Editing a minibinder against a bacteriophage protein

The target was a bacteriophage protein from Enterobacteriaceae, or possibly one domain of it. The site was a mostly helical surface with an adjoining loop, and the binder was a 68-residue minibinder with two helices.

Target sequence: MGLDIYIETQPKNDLNNDASRKKVAYFRKFNALFGWMERNVGEVKNCELLELTMNDICALKAHLMHMNESNCEEYLPTCEGFFFGSQEYDEGYWHDVGELKKLVEELIKNHDFHNNRLTFCAWW

Starting binder: QTIEEVEEAIERQQEILEAILRIFREAMENGGVDDPEVESFREILVDFFVAFALLRFELRRLRRKEAQ

Here is the predicted structure of the unmutated complex.
């Protein structure tokens, strides 16, 4: 029980083939990322896909590269929800931020946004 | 920096972005992902999208401050 976040990719010419869907990342109870998506990308509906564009990933890069322990609430605040996890900016939060930074850099360098759909999906 | 100054900067950036995106799409359609021209435009787009996101973030900050 709780917030699960999946980031997946799939070739745009093969969206009806489940075998072509690939997991890019998974986060457990990273509620700050959930909130970021609602503010910057669009409404997050339970178990429904939200498409992420190159613009969205670059916006995430921009915010992540300017945040630190003193200003993180301005860029990536935690948010409330049933079983969404801690509201503290603790070791778990900063671990998830670190993993998110790695993901964002990998996507910017290597993901072909023209031919592949990138999606965010939250379950709670 | 004022809300009007940031709004004008965003408007200019949107116009430039639309032009760059059109060129990038044409390069992609003509040469594909391995074309050196496509890679050059990708790098330009990344820098541009990052700068654009920061302008939009600053605008939201200024608007919140004025509303208080």
């Amino acid at each position: 029980m709780g917030l699960d976040i999946y980031i997946e990719t799939q070739p745009k010419n093969d969206l009806n083939n489940d075998a072509s869907r690939k997991k890019v990342a998974y986060f457990r109870k990273f509620n700050a990322l959930f909130g970021w998506m609602e503010r910057n990308v669009g409404e997050v509906k339970n178990c429904e896909l939200l498409e992420l564009t190159m613009n969205d990933i670059c916006a995430l890069k921009a915010h992540l590269m300017h945040m630190n322990e003193s200003n993180c609430e301005e860029y990536l605040p935690t948010c409330e929800g049933f079983f969404f996890g801690s509201q503290e900016y603790d070791e778990g939060y900063w671990h998830d931020v670190g993993e998110l930074k790695k993901l964002v850099e990998e996507l910017i360098k290597n993901h072909d946004f023209h031919n592949n759909r990138l999606t965010f999906c939250a379950w709670w | 920096q004022t809300i009007e100054e940031v709004e004008e900067a965003i408007e200019r950036q949107q116009e430039i972005l639309e032009a760059i995106l059109r060129i990038f799409r044409e390069a992609m359609e003509n040469g594909g992902v391995d074309d050196p021209e496509v890679e050059s435009f990708r790098e330009i787009l990344v820098d541009f999208f990052v700068a654009f996101a920061l302008l939009r973030f600053e605008l939201r900050r200024l608007r919140r401050k004025e509303a208080q």

Nothing was measured in a lab, and every structure and outcome below came from computation. Each design was made from the best one so far, called the template. Edited positions always belong to the binder.

1. The edits were Q to E at position 14, V to A at 33, R to K at 42 and F to R at 49. On the second helix, binder R42 had hydrogen-bonded to the backbone of target I108 and H111, and binder F49 had rested on target M54, N55 and C58. Predicted affinity came out behind the template's. Binder R49 hydrogen-bonded to target N55, but binder K42 found no lasting partner, so losing the backbone bonds or the ring may have hurt.

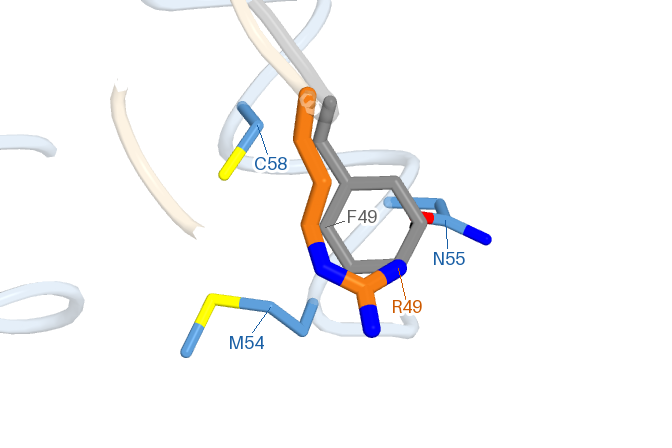
F to R at position 49, with the old side chain gray, the new one orange, and target M54, N55 and C58 blue. Dashes in these pictures mark polar contacts in a single prediction; the discussion ignores those that don't recur across predictions.

2. Next came F to V at position 49, R to S at 61 and R to L at 64, replacing that same ring and two arginines that had grazed target E74. The binder was predicted to be far less potent. It could not be placed reliably, leaving no contacts to explain why.

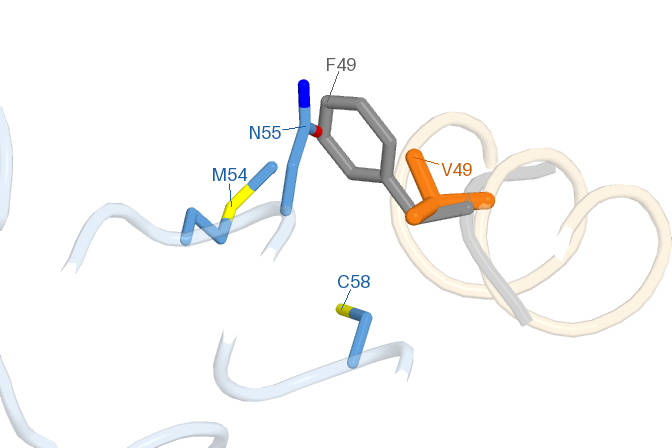
F to V at position 49, beside target M54, N55 and C58.

3. This design paired E to Q at position 39, which had no stable contact, with F to Y at 49, over target M54, N55 and C58. Binding was expected to strengthen, and this became the template. Tyrosine kept the same neighbors and binder Q39 stayed unengaged, so position 49 was the likelier contributor, though the contacts did not show why.

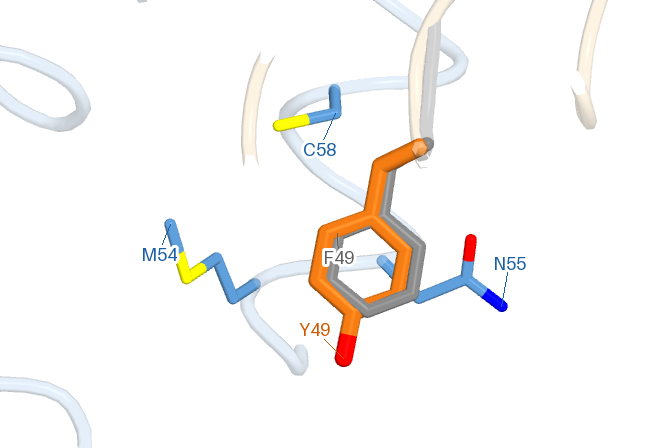
F to Y at position 49, beside target M54, N55 and C58.

4. The edits were R to Y at position 25, R to K at 42 and V to A at 46. Binder R42 had bonded to the backbone of target L107, I108 and H111, and binder V46 had sat against target C58 and I108. Per the model, recognition was probably unchanged, so the template stayed. Lysine lost target L107 but reached M54, and tyrosine met target H114, perhaps offsetting alanine's looser fit.

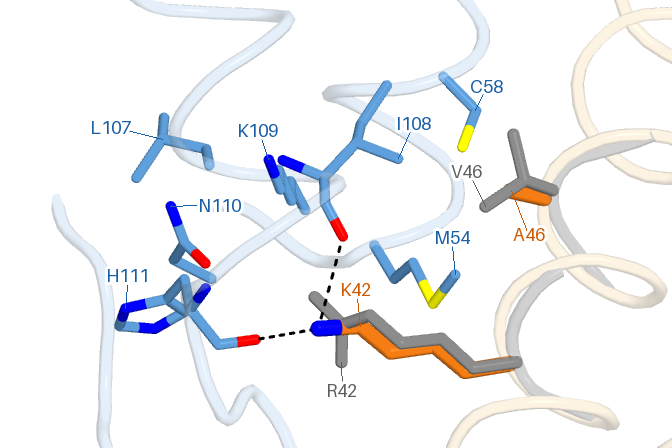
R to K at position 42 and V to A at 46, near target M54, C58, I108 and H111.

5. Here V to T at position 33 came with F to D at 57. The loop valine had touched target D112, and the ring had lain against target H63, E74 and Y75. Predicted affinity fell sharply. Aspartate held only target H63, with a hydrogen bond, and probably suffered from lost packing and from carrying a negative charge near target E74.

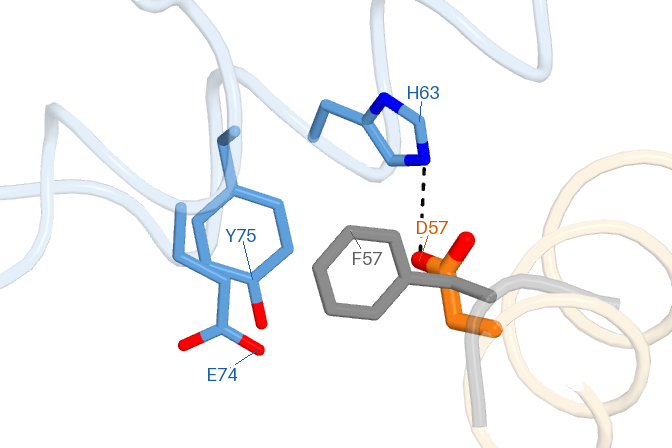
F to D at position 57, beside target H63, E74 and Y75.

6. The edits were M to Y at position 28, V to I at 46, Y to T at 49 and F to Y at 57. The old residues had touched target H114, I108, M54 and Y75, respectively, among others. Modelled affinity trailed the template's. Binder Y28 added hydrogen bonds to target D112 and N115, and binder Y57 to target E74, but losing the ring at 49 may have outweighed them.

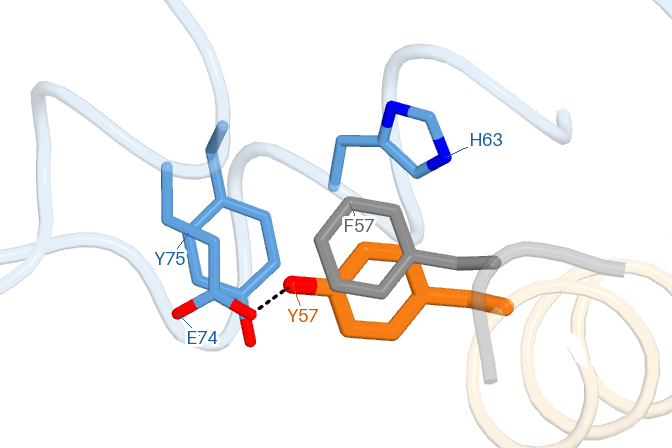
F to Y at position 57, beside target H63, E74 and Y75.

7. This design combined R to K at position 42, V to A at 46, Y to R at 49 and F to I at 57, along a face stretching from target I108 to Y75. It was predicted to bind far less potently. Lysine bonded only to the backbone of target K109, and isoleucine met target A62 and H63 but missed E74 and Y75. Since design 4 tolerated the first two edits, the lost rings were the likelier cause.

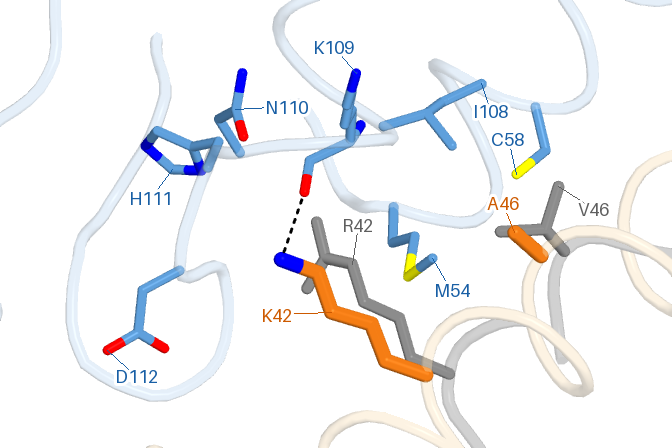
R to K at position 42 and V to A at 46, near target M54, C58, I108 and K109.

8. The edits were L to F at position 45, V to T at 46, Y to R at 49 and V to L at 50. The originals had faced the middle of the site, around target M54, C58 and A62. Binding was expected to weaken greatly. No dependable bound arrangement emerged, so crowding and the lost tyrosine were only guesses at the cause.

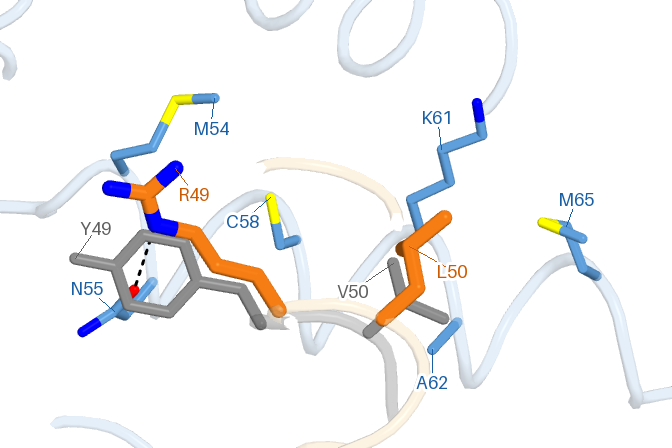
Y to R at position 49 and V to L at 50, near target M54, C58, K61 and A62.

9. Next were R to V at position 56, which had no regular partner, and F to Q at 57, against target H63, E74 and Y75. Per the model, recognition probably suffered. Binder V56 stayed uninvolved and glutamine kept only target Y75, suggesting that a flexible polar chain covered this patch less well than a ring.

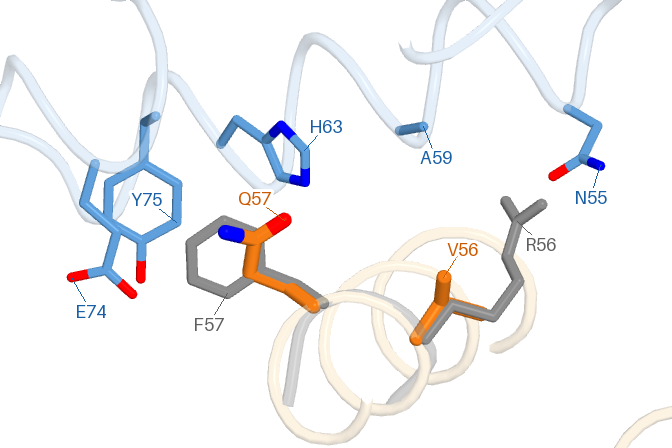
F to Q at position 57 and R to V at 56, near target N55, H63, E74 and Y75.

10. Here Y to I at position 49 came with R to N at 61. Tyrosine had covered target M54, N55 and C58, and arginine had formed a salt bridge with target E74. Computed affinity dropped steeply. Isoleucine missed target M54 and the short, neutral asparagine gave up the salt bridge, and either loss could have mattered.

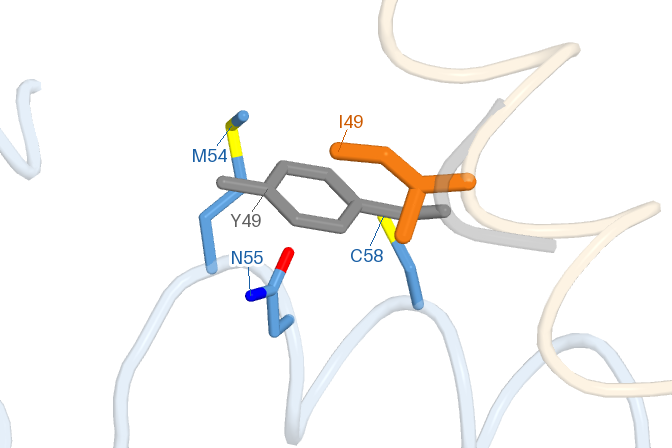
Y to I at position 49, beside target M54, N55 and C58.

11. The edits were M to T at position 28, which had touched target H114, and V to D at 50, which had nestled among target C58, K61 and A62. Predicted affinity came out far behind. The binder's placement was uncertain, but burying a charge in valine's place would plausibly be costly.

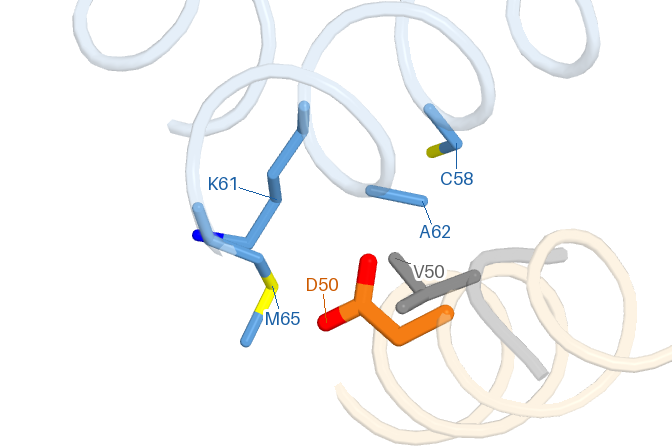
V to D at position 50, laid onto the template's pose beside target C58, K61, A62 and M65.

12. This design carried F to Y at position 24, E to D at 29, R to K at 42 and V to A at 46. The first two had lacked stable contacts, while the others had both engaged target I108. The binder was predicted to be more potent and became the template. Lysine lay against target M54 and bonded to the backbone of I108, K109 and H111, while binder Y24 and D29 brushed target H114. Design 4 shared the last two edits and only tied, so the first-helix differences may have tipped the balance.

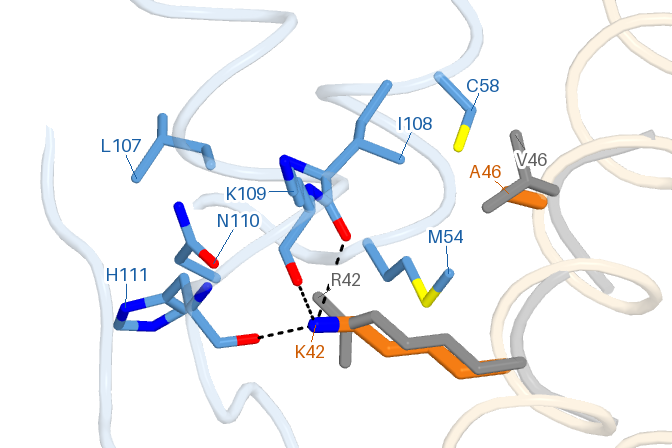
R to K at position 42 and V to A at 46, near target M54, I108, K109 and H111.

13. The edits were E to R at position 11, V to A at 33, F to I at 57 and R to E at 61. Valine had touched target D112, and the ring and arginine had shared target E74. Binding was expected to weaken. Isoleucine met target A62, H63, H66 and Y75, and binder E61 hydrogen-bonded to target H66 and Y75. Repulsion from target E74 may have contributed, as may the lost bond between binder R60 and target N40.

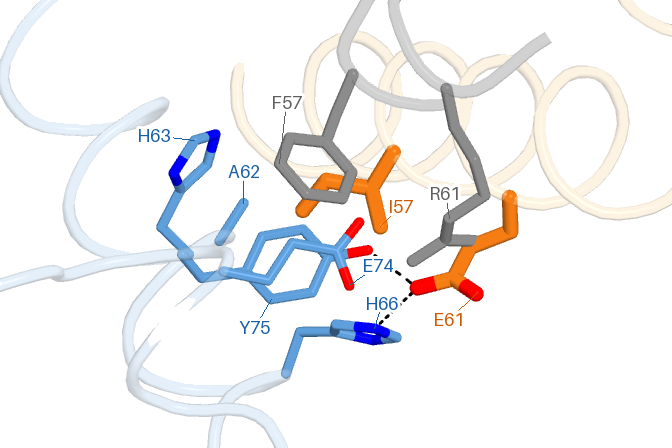
F to I at position 57 and R to E at 61, near target H63, H66, E74 and Y75.

14. Next came M to S at position 28, F to V at 41 and F to L at 52. Methionine had leaned on target H114, binder F41 had no firm partner, and binder F52 had skimmed target N55. Per the model, recognition probably improved, making this the template. The edited positions kept similar contacts, but binder Y24 settled against target H114 and binder K42 against target F113, perhaps because smaller side chains left room.

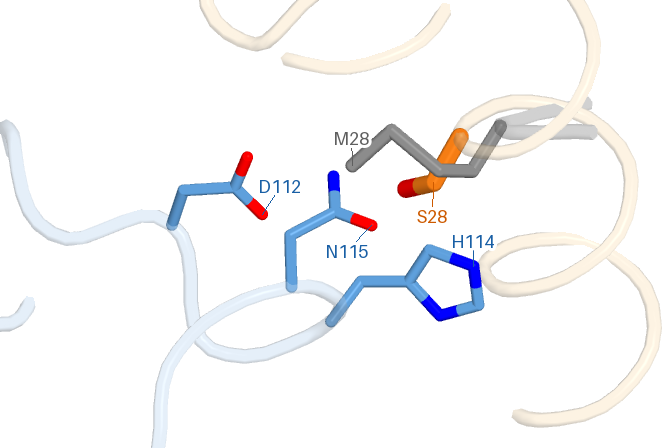
M to S at position 28, beside target D112, H114 and N115.

15. Here K to I at position 42 came with Y to H at 49. Lysine had held the backbone of target I108, K109 and H111, and tyrosine had covered target M54, N55 and C58. Predicted affinity was greatly diminished. The binder shifted, with histidine hydrogen-bonding to target N55 and isoleucine touching only target M54. Isoleucine's side chain cannot donate hydrogen bonds, which probably removed an anchor.

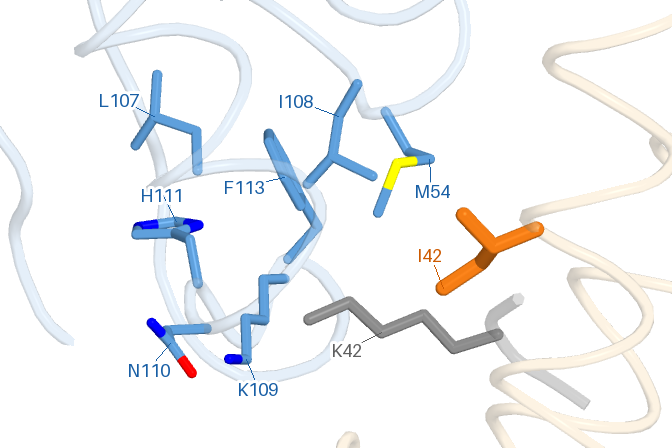
K to I at position 42, near target M54, I108, K109, H111 and F113.

16. The edits were Y to H at position 49, over target M54, N55 and C58, and L to F at 54, against target A62 and H66. Modelled affinity fell far short of the template's. Histidine kept those neighbors and bonded to target N55, while phenylalanine lost target A62. The smaller, more polar ring at 49 or the extra bulk at 54 could have been responsible.

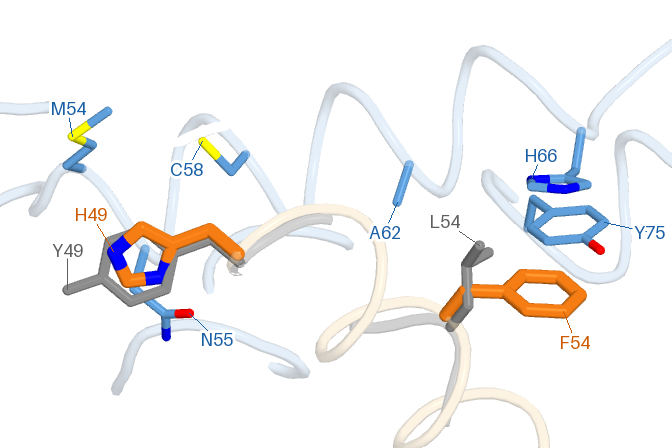
Y to H at position 49 and L to F at 54, near target N55, C58, A62 and H66.

17. This design combined Y to H at position 24, R to L at 25, D to S at 29 and A to I at 53. The first three had gathered around target H114, and alanine had faced target A59. Far less potent binding was predicted. No trustworthy complex resulted, though isoleucine may have been too large for the gap, or the hold on target H114 may have failed.

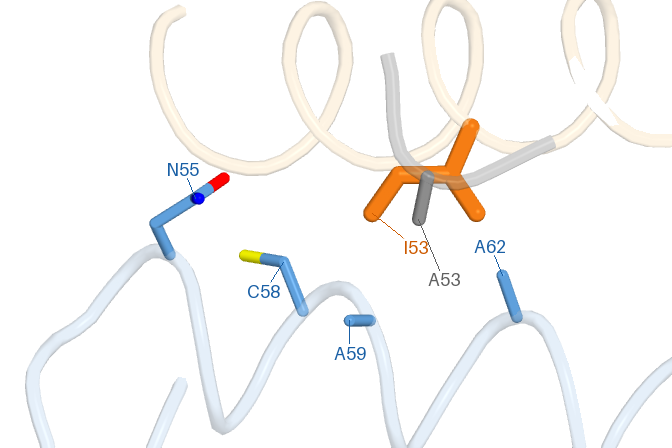
A to I at position 53, beside target N55, C58, A59 and A62.

18. The edits were S to Q at position 28, F to L at 57 and R to W at 60. Serine had touched target H114, the ring target H63, E74 and Y75, and arginine had hydrogen-bonded to target N40. Binding was expected to weaken markedly. Glutamine bonded to target D112, leucine lost target E74, and tryptophan lay on E74 instead of bonding to N40. Binder Y24 and D29 also released target H114, so the cost may have come from both ends of the interface.

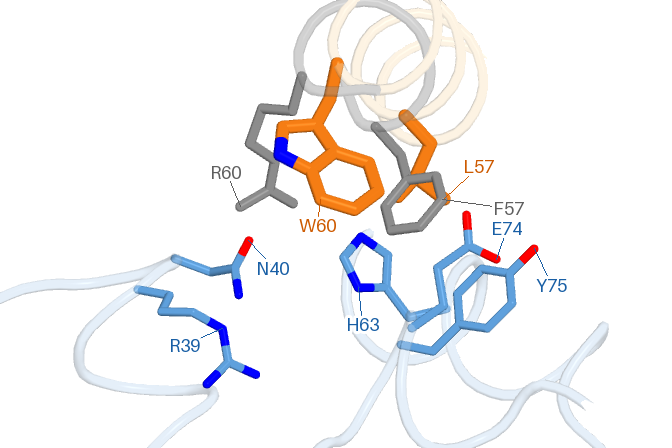
F to L at position 57 and R to W at 60, near target N40, H63, E74 and Y75.

19. The edits were S to A at position 40, R to K at 56, F to I at 57 and R to E at 61. The first two had made little or no contact, while the others had engaged target E74. Per the model, recognition probably stayed level, and the template was kept. Isoleucine met target H63, H66 and Y75, and glutamate bonded to the latter two. Unlike in design 13, binder R60 gained a salt bridge to target E74, possibly compensating for the one lost.

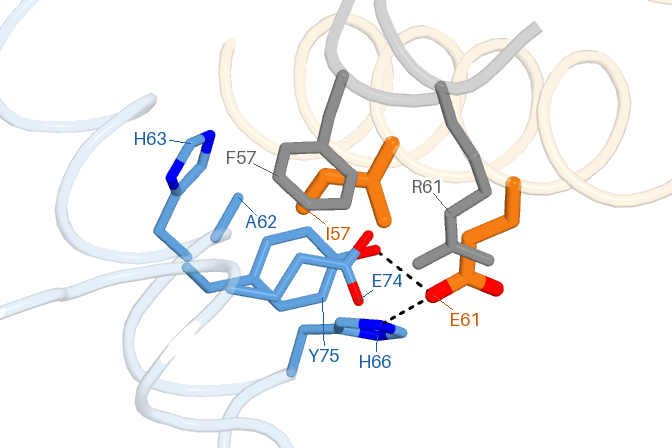
F to I at position 57 and R to E at 61, near target H63, H66, E74 and Y75.

The best overall was design 14, which also carried the edits of designs 3 and 12 and was predicted to bind far better than the start.

Final binder: QTIEEVEEAIERQQEILEAILRIYREASDNGGVDDPEVQSVKEILADFYVALALLRFELRRLRRKEAQ

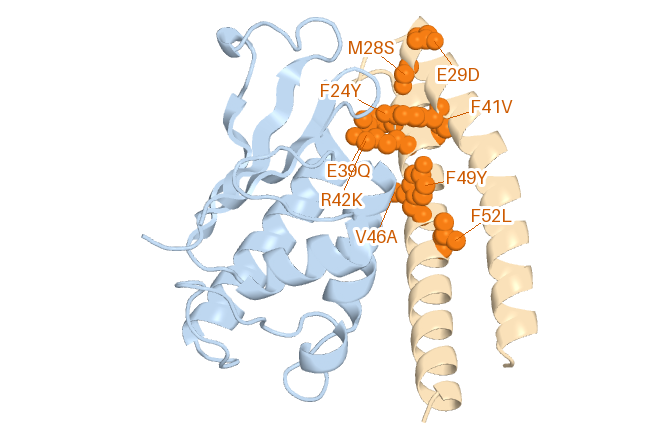
The final complex, with the target pale blue, the binder pale orange and side chains that differ from the start as orange spheres.

Every design had several edits, so lessons about single positions remain inferences. The predictions favored a second helix with a six-membered aromatic ring at position 49, preferably tyrosine, over target M54, N55 and C58. Every design with arginine, histidine, threonine, valine or isoleucine there lost ground. They also favored lysine or arginine at 42, donating hydrogen bonds to the backbone where a target helix ends near I108 and H111. Binder V50, A53 and L54 supplied close nonpolar packing, where added charge or bulk appeared only in far poorer designs, and alanine sufficed at 46.

At one end of the site, the predictions favored phenylalanine at 57 against target H63, E74 and Y75, with an arginine nearby to pair with E74. Aspartate and glutamine looked worth avoiding at 57, and isoleucine broke even only when binder R60 took over the salt bridge. At the other end, they favored keeping binder Y24, R25, S28 and D29 gathered around target H114.